# Shaping a minibinder against the OTU domain of otu2

The binder covers a mixed surface on the OTU domain of ubiquitin thioesterase otu2 from Schizosaccharomyces pombe. It includes a loop bearing phenylalanine and leucine among acidic residues, a helix presenting aspartate beside isoleucine, and a strand with hydrophobic side chains and accessible backbone.

Target sequence: LVAVDIPADGNCLFASISHQLNYHHNVKLNSQALRNKSADYVLKHCEQFEGFLLDEESGEVLPVSDYCNEIRNNSKWGSDIEIQALANSLEVPVHVYNTEGPVLKFNPSTVKFEKPLCIAYYQHLFGLGAHYNSLLYR

Starting minibinder, 88 residues: SKEIRETKKEIKKRLSELEPYIPKNIIDSMFEIAKYPKKFGSLKAVAFFFLRLALKAKPSIGGDEKLFKEIKNLLFVVFKYVILKARQ

Backbone model:
Amino acid sequence: LVAVDIPADGNCLFASISHQLNYHHNVKLNSQALRNKSADYVLKHCEQFEGFLLDEESGEVLPVSDYCNEIRNNSKWGSDIEIQALANSLEVPVHVYNTEGPVLKFNPSTVKFEKPLCIAYYQHLFGLGAHYNSLLYR
Amino acid sequence: SKEIRETKKEIKKRLSELEPYIPKNIIDSMFEIAKYPKKFGSLKAVAFFFLRLALKAKPSIGGDEKLFKEIKNLLFVVFKYVILKARQ
């Protein structure tokens, strides 16, 4: 697997998924559309997510609507929550690779696209904290 | 410490009521996360793993929404315990 460089900013998760969707499935959804789609899913399924939406900056668990607004408004980096939400709403598996530990697989409830999206997770790339890149086979 | 003891007591009570309905591997995972939370990353990552366990338990209860809510609440109390221990 070879990483495709994605800008190291707050959109890196969504940009990585956007690139994978286009490459493997010819699905055109930009970072903002993916933010909205993940937030829509979390809000629609609020009973599942309520209580687990921890805001790392404040240390508080956020109400679902507040969390979703922060994701939509580009004020938060994407996380495991958004990866699972997108796997389910796009109906595609997402595989997250890192340098330490096993591949983390996010499976959808229903599969529309069998070829998984493959992204890499980097804890401290460029001194900016966590980062995501799109991954392609050689 | 009093809050930690009370949270442990609540976990024990809820688990005794729910254990027959939750697959053993999910219960084992719940305890492993609670015992070694740093192995799973930040507290946000820990919260996600508890949510993942709740979602994994859902098929085994046949769509019983009341039981799902009770299992989710158990996992939330275990997450609260992890938060309390981390801030101790």

All structures and outcomes here come from computation, not from an assay. Each round mutates the parent sequence, meaning the best binder so far, and is judged against it.

## Helix 3 and the loop before it

Round 1 pairs Phe48Gly with Arg52Tyr, for a predicted gain. Glycine gives up packing against target Asp80, Ile81, Gln84 and Phe106, while tyrosine keeps arginine's hydrogen bond to the target Lys105 backbone and adds packing against Leu104 and Phe106. The pose shifts, bringing binder Lys44 to target Tyr67 and the Trp77 backbone. Less bulk may let the helix settle differently, though neither mutation is tested alone. Both are kept.

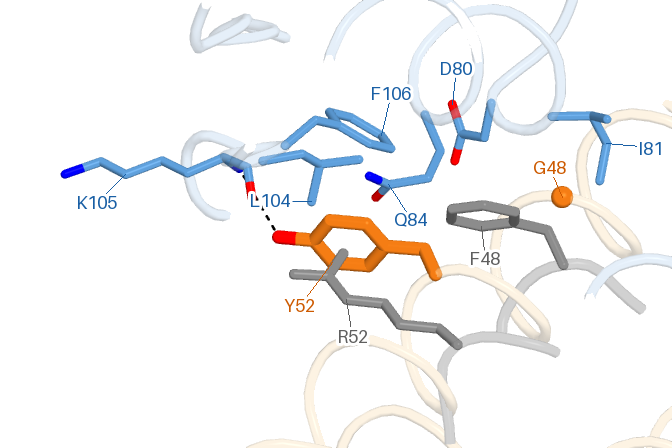
Phe48Gly and Arg52Tyr, with old side chains gray, new ones orange, and target residues including Asp80, Ile81 and Phe106 blue. Only one of the repeated predictions is pictured each time, with dashes for its possible hydrogen bonds; the text counts only contacts that most of the models share.

In round 2, Ser42Gln with Phe50Met is strongly disfavored by the calculation. In the parent, Ser42 grazes target Glu56 and Phe50 rests against target Phe52. The variant cannot be placed reliably, so lost aromatic packing is only a possible cause.

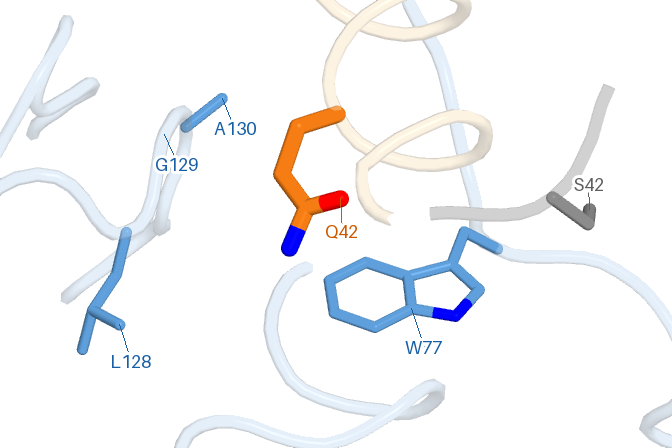
Ser42Gln near target Trp77 and Leu128, with the old binder laid onto the new pose.

Round 3 tries Gly48Lys and Leu75Ile, a large predicted loss with no dependable binding geometry. Binder Gly48 lies close to target Asp80 and Ile81, and binder Leu75 brushes target Phe52. Lysine might complement the aspartate's charge, but may simply not fit.

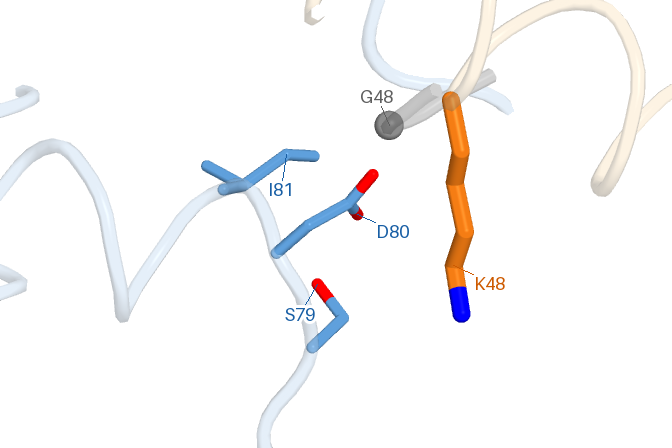
Gly48Lys beside target Ser79, Asp80 and Ile81.

Phe40Leu and Arg87Trp, in round 4, are predicted to be harmless. Binder residue 40 bonds to target Tyr121 through its backbone, which leucine can do equally well. Tryptophan loses arginine's hydrogen bond to the target Gly59 backbone without evident net cost. As with any tie, the parent sequence stays.

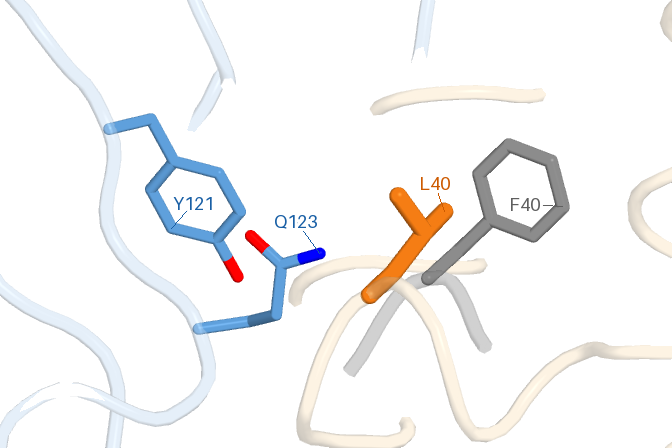
Phe40Leu beside target Tyr121 and Gln123.

Round 5 combines Gly41Gln and Lys72Leu and is predicted to be very harmful. The parent's Gly41 skims target Tyr121 and Gln123, while its Lys72 bonds to the target Glu47 backbone and leans on Phe52. No trustworthy pose remains. The loop may need glycine's flexibility, or the lysine's contacts may matter.

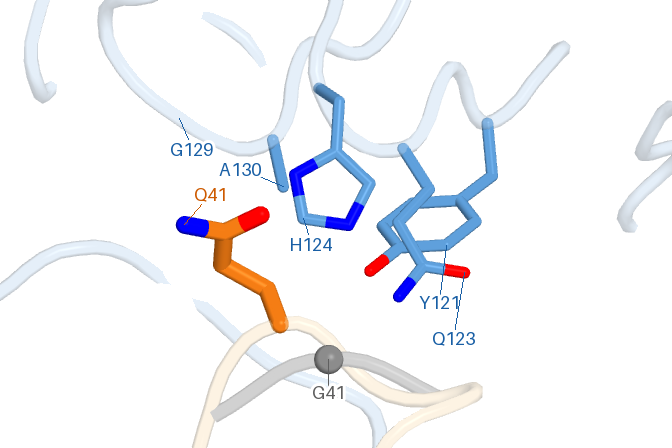
Gly41Gln near target Tyr121, Gln123 and His124.

## Around target Phe52

Lys39His with Leu51Met leaves the prediction about level in round 6. His39 preserves a backbone hydrogen bond to target Gln123. Methionine retains leucine's contacts with target Phe49, Phe52 and Ile81 and reaches Asp80 and Gln84, but neighboring binder residues lose packing, perhaps offsetting this.

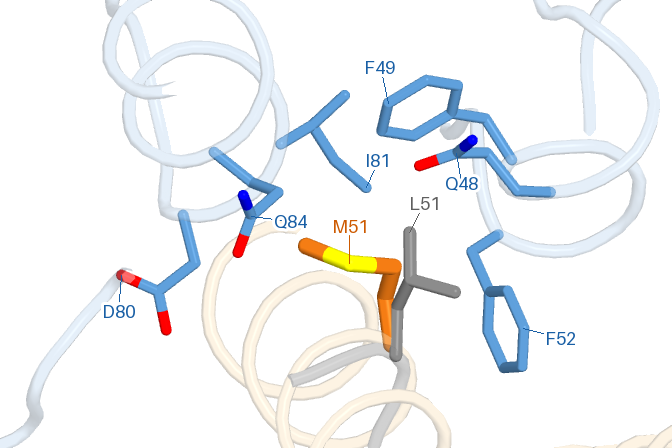
Leu51Met among target Phe49, Phe52, Ile81 and Gln84.

Round 7 brings Leu51His and Phe76Arg, which the calculation favors. Histidine preserves leucine's packing and adds a hydrogen bond to the target Gln48 backbone. Where phenylalanine lay against target Gly51, arginine packs along Glu50 to Phe52 and bonds to the backbones of Glu47 and Glu50. Both mutations plausibly supply donors to exposed carbonyls, and both carry forward.

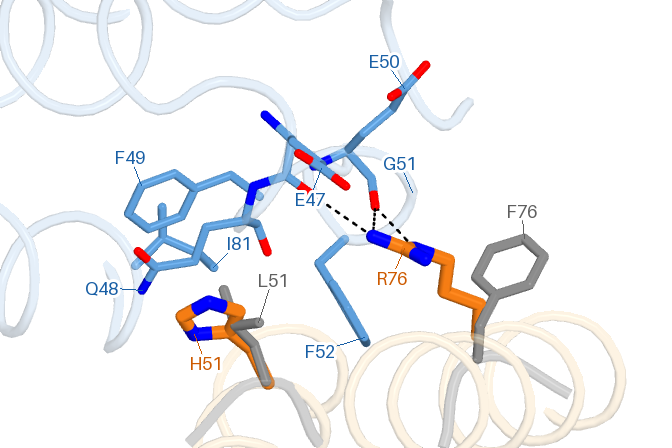
Leu51His and Phe76Arg with target Glu47 through Phe52 and Ile81.

Leu75Phe, alone in round 8, gives a slight predicted gain and joins the parent sequence. Either side chain contacts target Phe52, but an aromatic ring may cover it a little better.

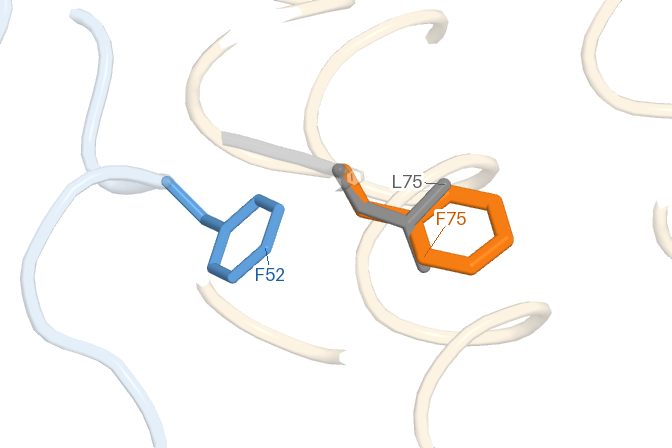
Leu75Phe beside target Phe52.

In round 9, Phe79Leu and Arg87Lys are predicted to be helpful. Leucine keeps contact with target Leu54 and trades Val61 for Phe52. Lysine retains the salt bridge to target Glu60 but loses the bond to Gly59. Binder Ala47 now meets target Leu54 too, suggesting a snugger fit around this loop. The pair is adopted.

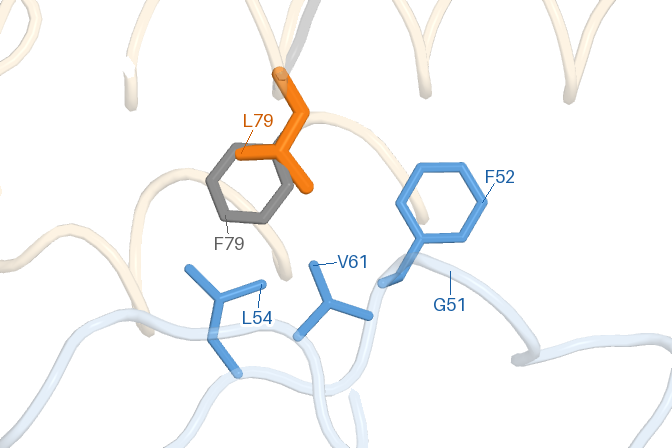
Phe79Leu among target Phe52, Leu54 and Val61.

Round 10 makes His51Phe, which is slightly favored and kept. The hydrogen bond to target Gln48 disappears, while the ring holds onto Phe49, Phe52 and Ile81 and adds Gln84. Extra packing seems to compensate in this largely hydrophobic spot.

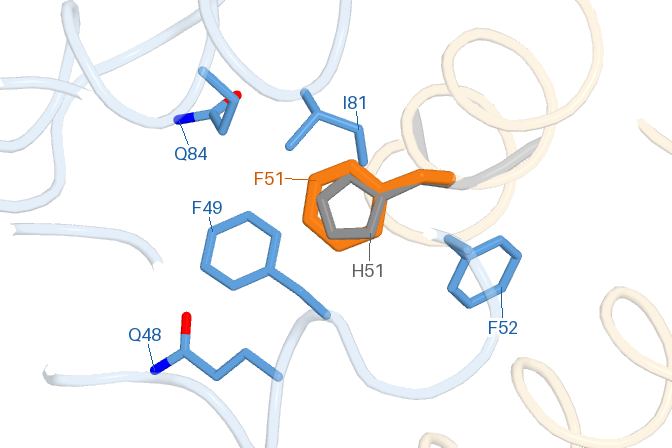
His51Phe among target Gln48, Phe49, Phe52, Ile81 and Gln84.

## Along helix 3, from the target strand to Trp77

Phe51His with Lys56Asn is neutral in the calculation for round 11. Histidine regains its bond to target Gln48, and the shorter asparagine loses lysine's bond to the target Lys105 backbone, which therefore looks dispensable. The parent keeps Phe51 and Lys56.

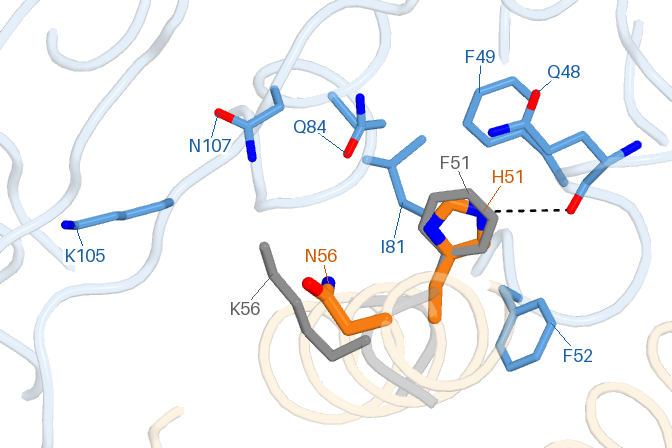
Phe51His and Lys56Asn with target Gln48, Phe52, Lys105 and Asn107.

Round 12 tests Lys39Ser and Lys44Phe, a large predicted loss that leaves the binder's placement uncertain. The parent's Lys39 bonds to target Gln123 through its backbone, as serine also could. Its Lys44 lies against target Glu56, Tyr67 and Ser79 and bonds to the Trp77 backbone. A phenyl ring cannot donate that bond, making Lys44Phe the likelier cause.

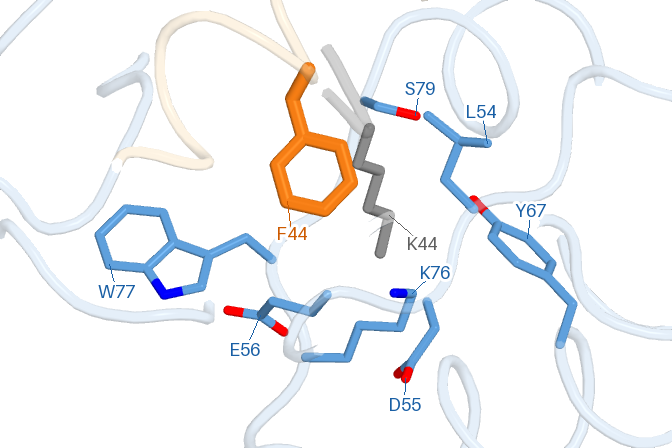
Lys44Phe near target Glu56, Tyr67, Trp77 and Ser79.

Phe49Arg and Phe51His, in round 13, yield a predicted gain, and both enter the parent sequence. Arginine maintains packing against target Leu104 and adds a salt bridge to Asp80, while histidine again bonds to target Gln48. Since histidine trails phenylalanine slightly in round 10, arginine probably drives the improvement.

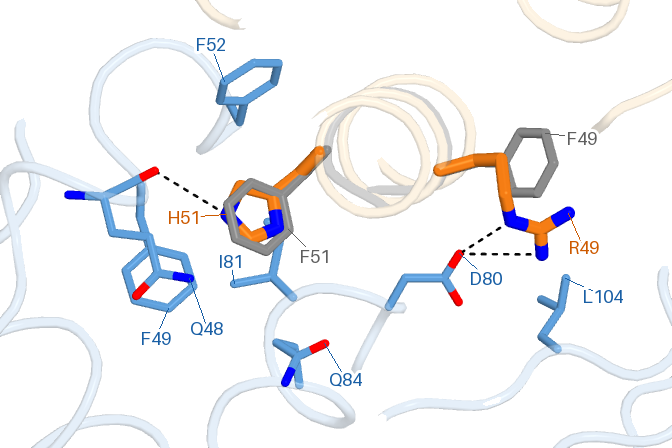
Phe49Arg and Phe51His with target Gln48, Phe52, Asp80 and Leu104.

## Target Leu54, Asp80 and their surroundings

Round 14's Ile83Asn is predicted to be harmless, and is not retained. Isoleucine's packing against target Leu54 dwindles to a light touch. Binder Lys87 gains a salt bridge to target Glu60, which may help compensate.

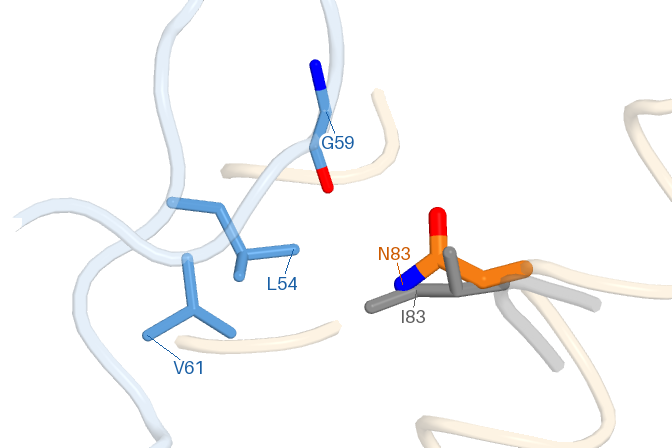
Ile83Asn near target Leu54, Gly59 and Val61.

Gly48Gln with Arg49Met is strongly disfavored in round 15. Glutamine makes more contact than glycine, bonding to target Ser79 and pressing against Asp80. However, methionine loses both of arginine's contacts, and binder Lys44 leaves target Tyr67 and Trp77. Bulk at binder position 48 may displace better interactions, though the missing salt bridge could also explain the drop.

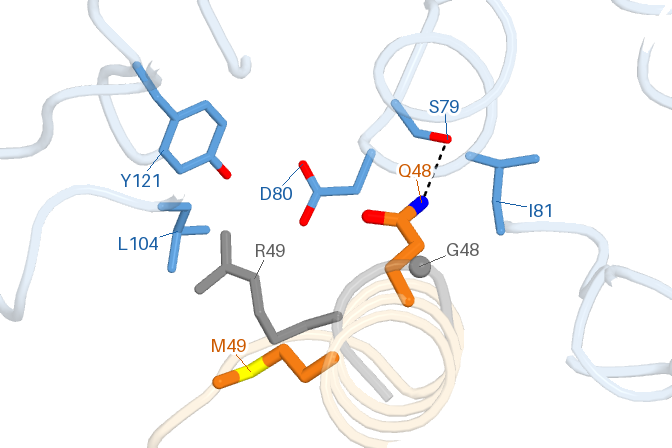
Gly48Gln and Arg49Met with target Ser79, Asp80 and Leu104.

Round 16 pairs Phe40Asn and Lys44Val, for a predicted loss. Binder residue 40 loses its backbone bond to target Gln123. Valine contacts target Leu54 and Glu56 but appears too short to reach lysine's partners Tyr67, Trp77 and Ser79.

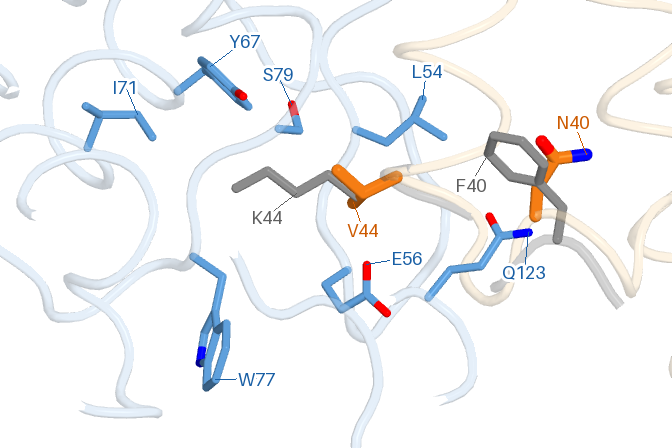
Phe40Asn and Lys44Val with target Leu54, Glu56, Tyr67, Trp77 and Gln123.

In round 17, Lys44Thr and His51Glu are predicted to be harmful. Threonine bonds to target Glu56 but gives up lysine's other contacts. Glutamate keeps histidine's packing partners and bonds to target Gln48, yet puts a charge among hydrophobic residues. Either could be costly.

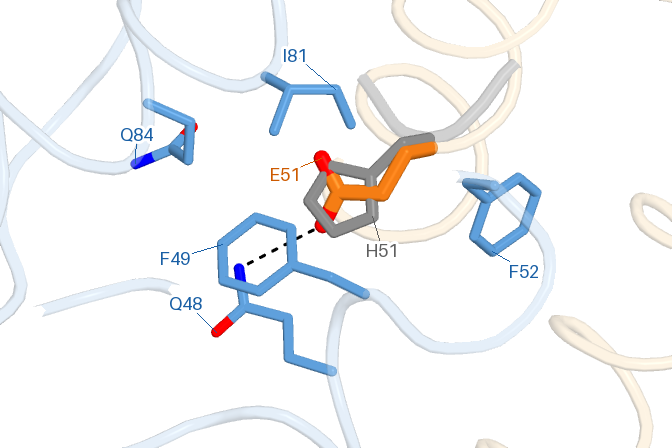
His51Glu among target Gln48, Phe49, Phe52 and Ile81.

Lys56Asn and Lys87Arg make little computed difference in round 18 and are left out. Asparagine again loses the bond to target Lys105, while arginine forms a salt bridge to target Glu60 where lysine has no stable contact. Both positions appear tolerant.

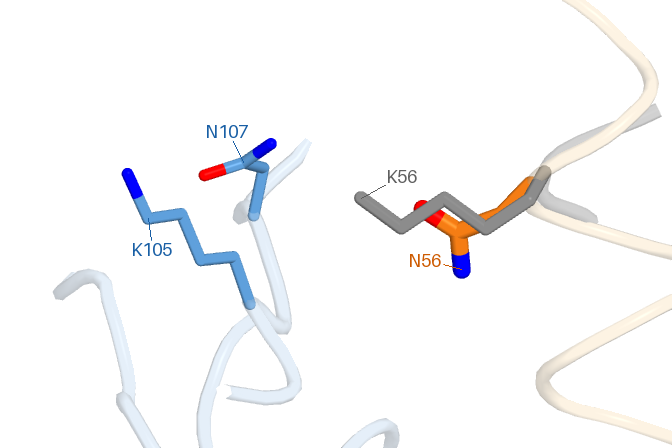
Lys56Asn near target Lys105 and Asn107.

## The whole interface

The best design comes from round 13, ranks far above the start and has a confidently predicted interface. It carries Phe48Gly, Phe49Arg, Leu51His, Arg52Tyr, Leu75Phe, Phe76Arg, Phe79Leu and Arg87Lys.

Final sequence: SKEIRETKKEIKKRLSELEPYIPKNIIDSMFEIAKYPKKFGSLKAVAGRFHYLALKAKPSIGGDEKLFKEIKNLFRVVLKYVILKAKQ

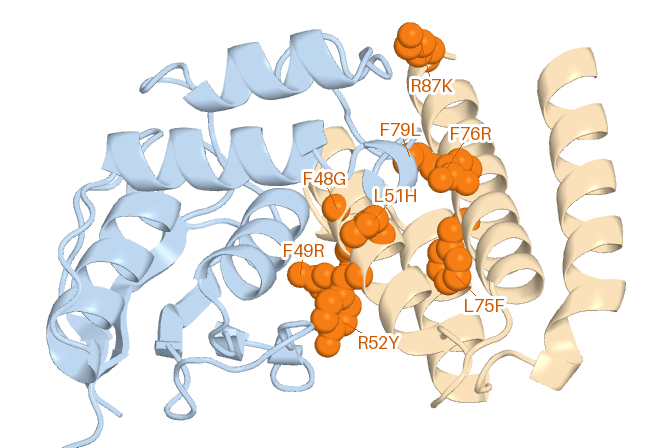
The final complex, with the target pale blue, the binder pale orange and side chains differing from the start as orange spheres.

The predictions favor surrounding target Phe52 and Leu54 with hydrophobic side chains from two helices, here binder Ala47, Phe50, Phe75 and Leu79. Binder position 51 suits phenylalanine or histidine. Around this core, they favor binder residues that both pack and make a polar contact: Lys44 to the target Trp77 backbone, Arg49 to target Asp80, Tyr52 to the target strand, and Arg76 to the target Glu50 backbone. Binder positions 56, 83 and 87 look more forgiving.

The calculations argue against enlarging binder Gly48 or replacing Lys44 with a short or aromatic side chain, although those mutations always come paired with others. More tentatively, they discourage glutamine at loop positions 41 and 42 and a negative charge at 51.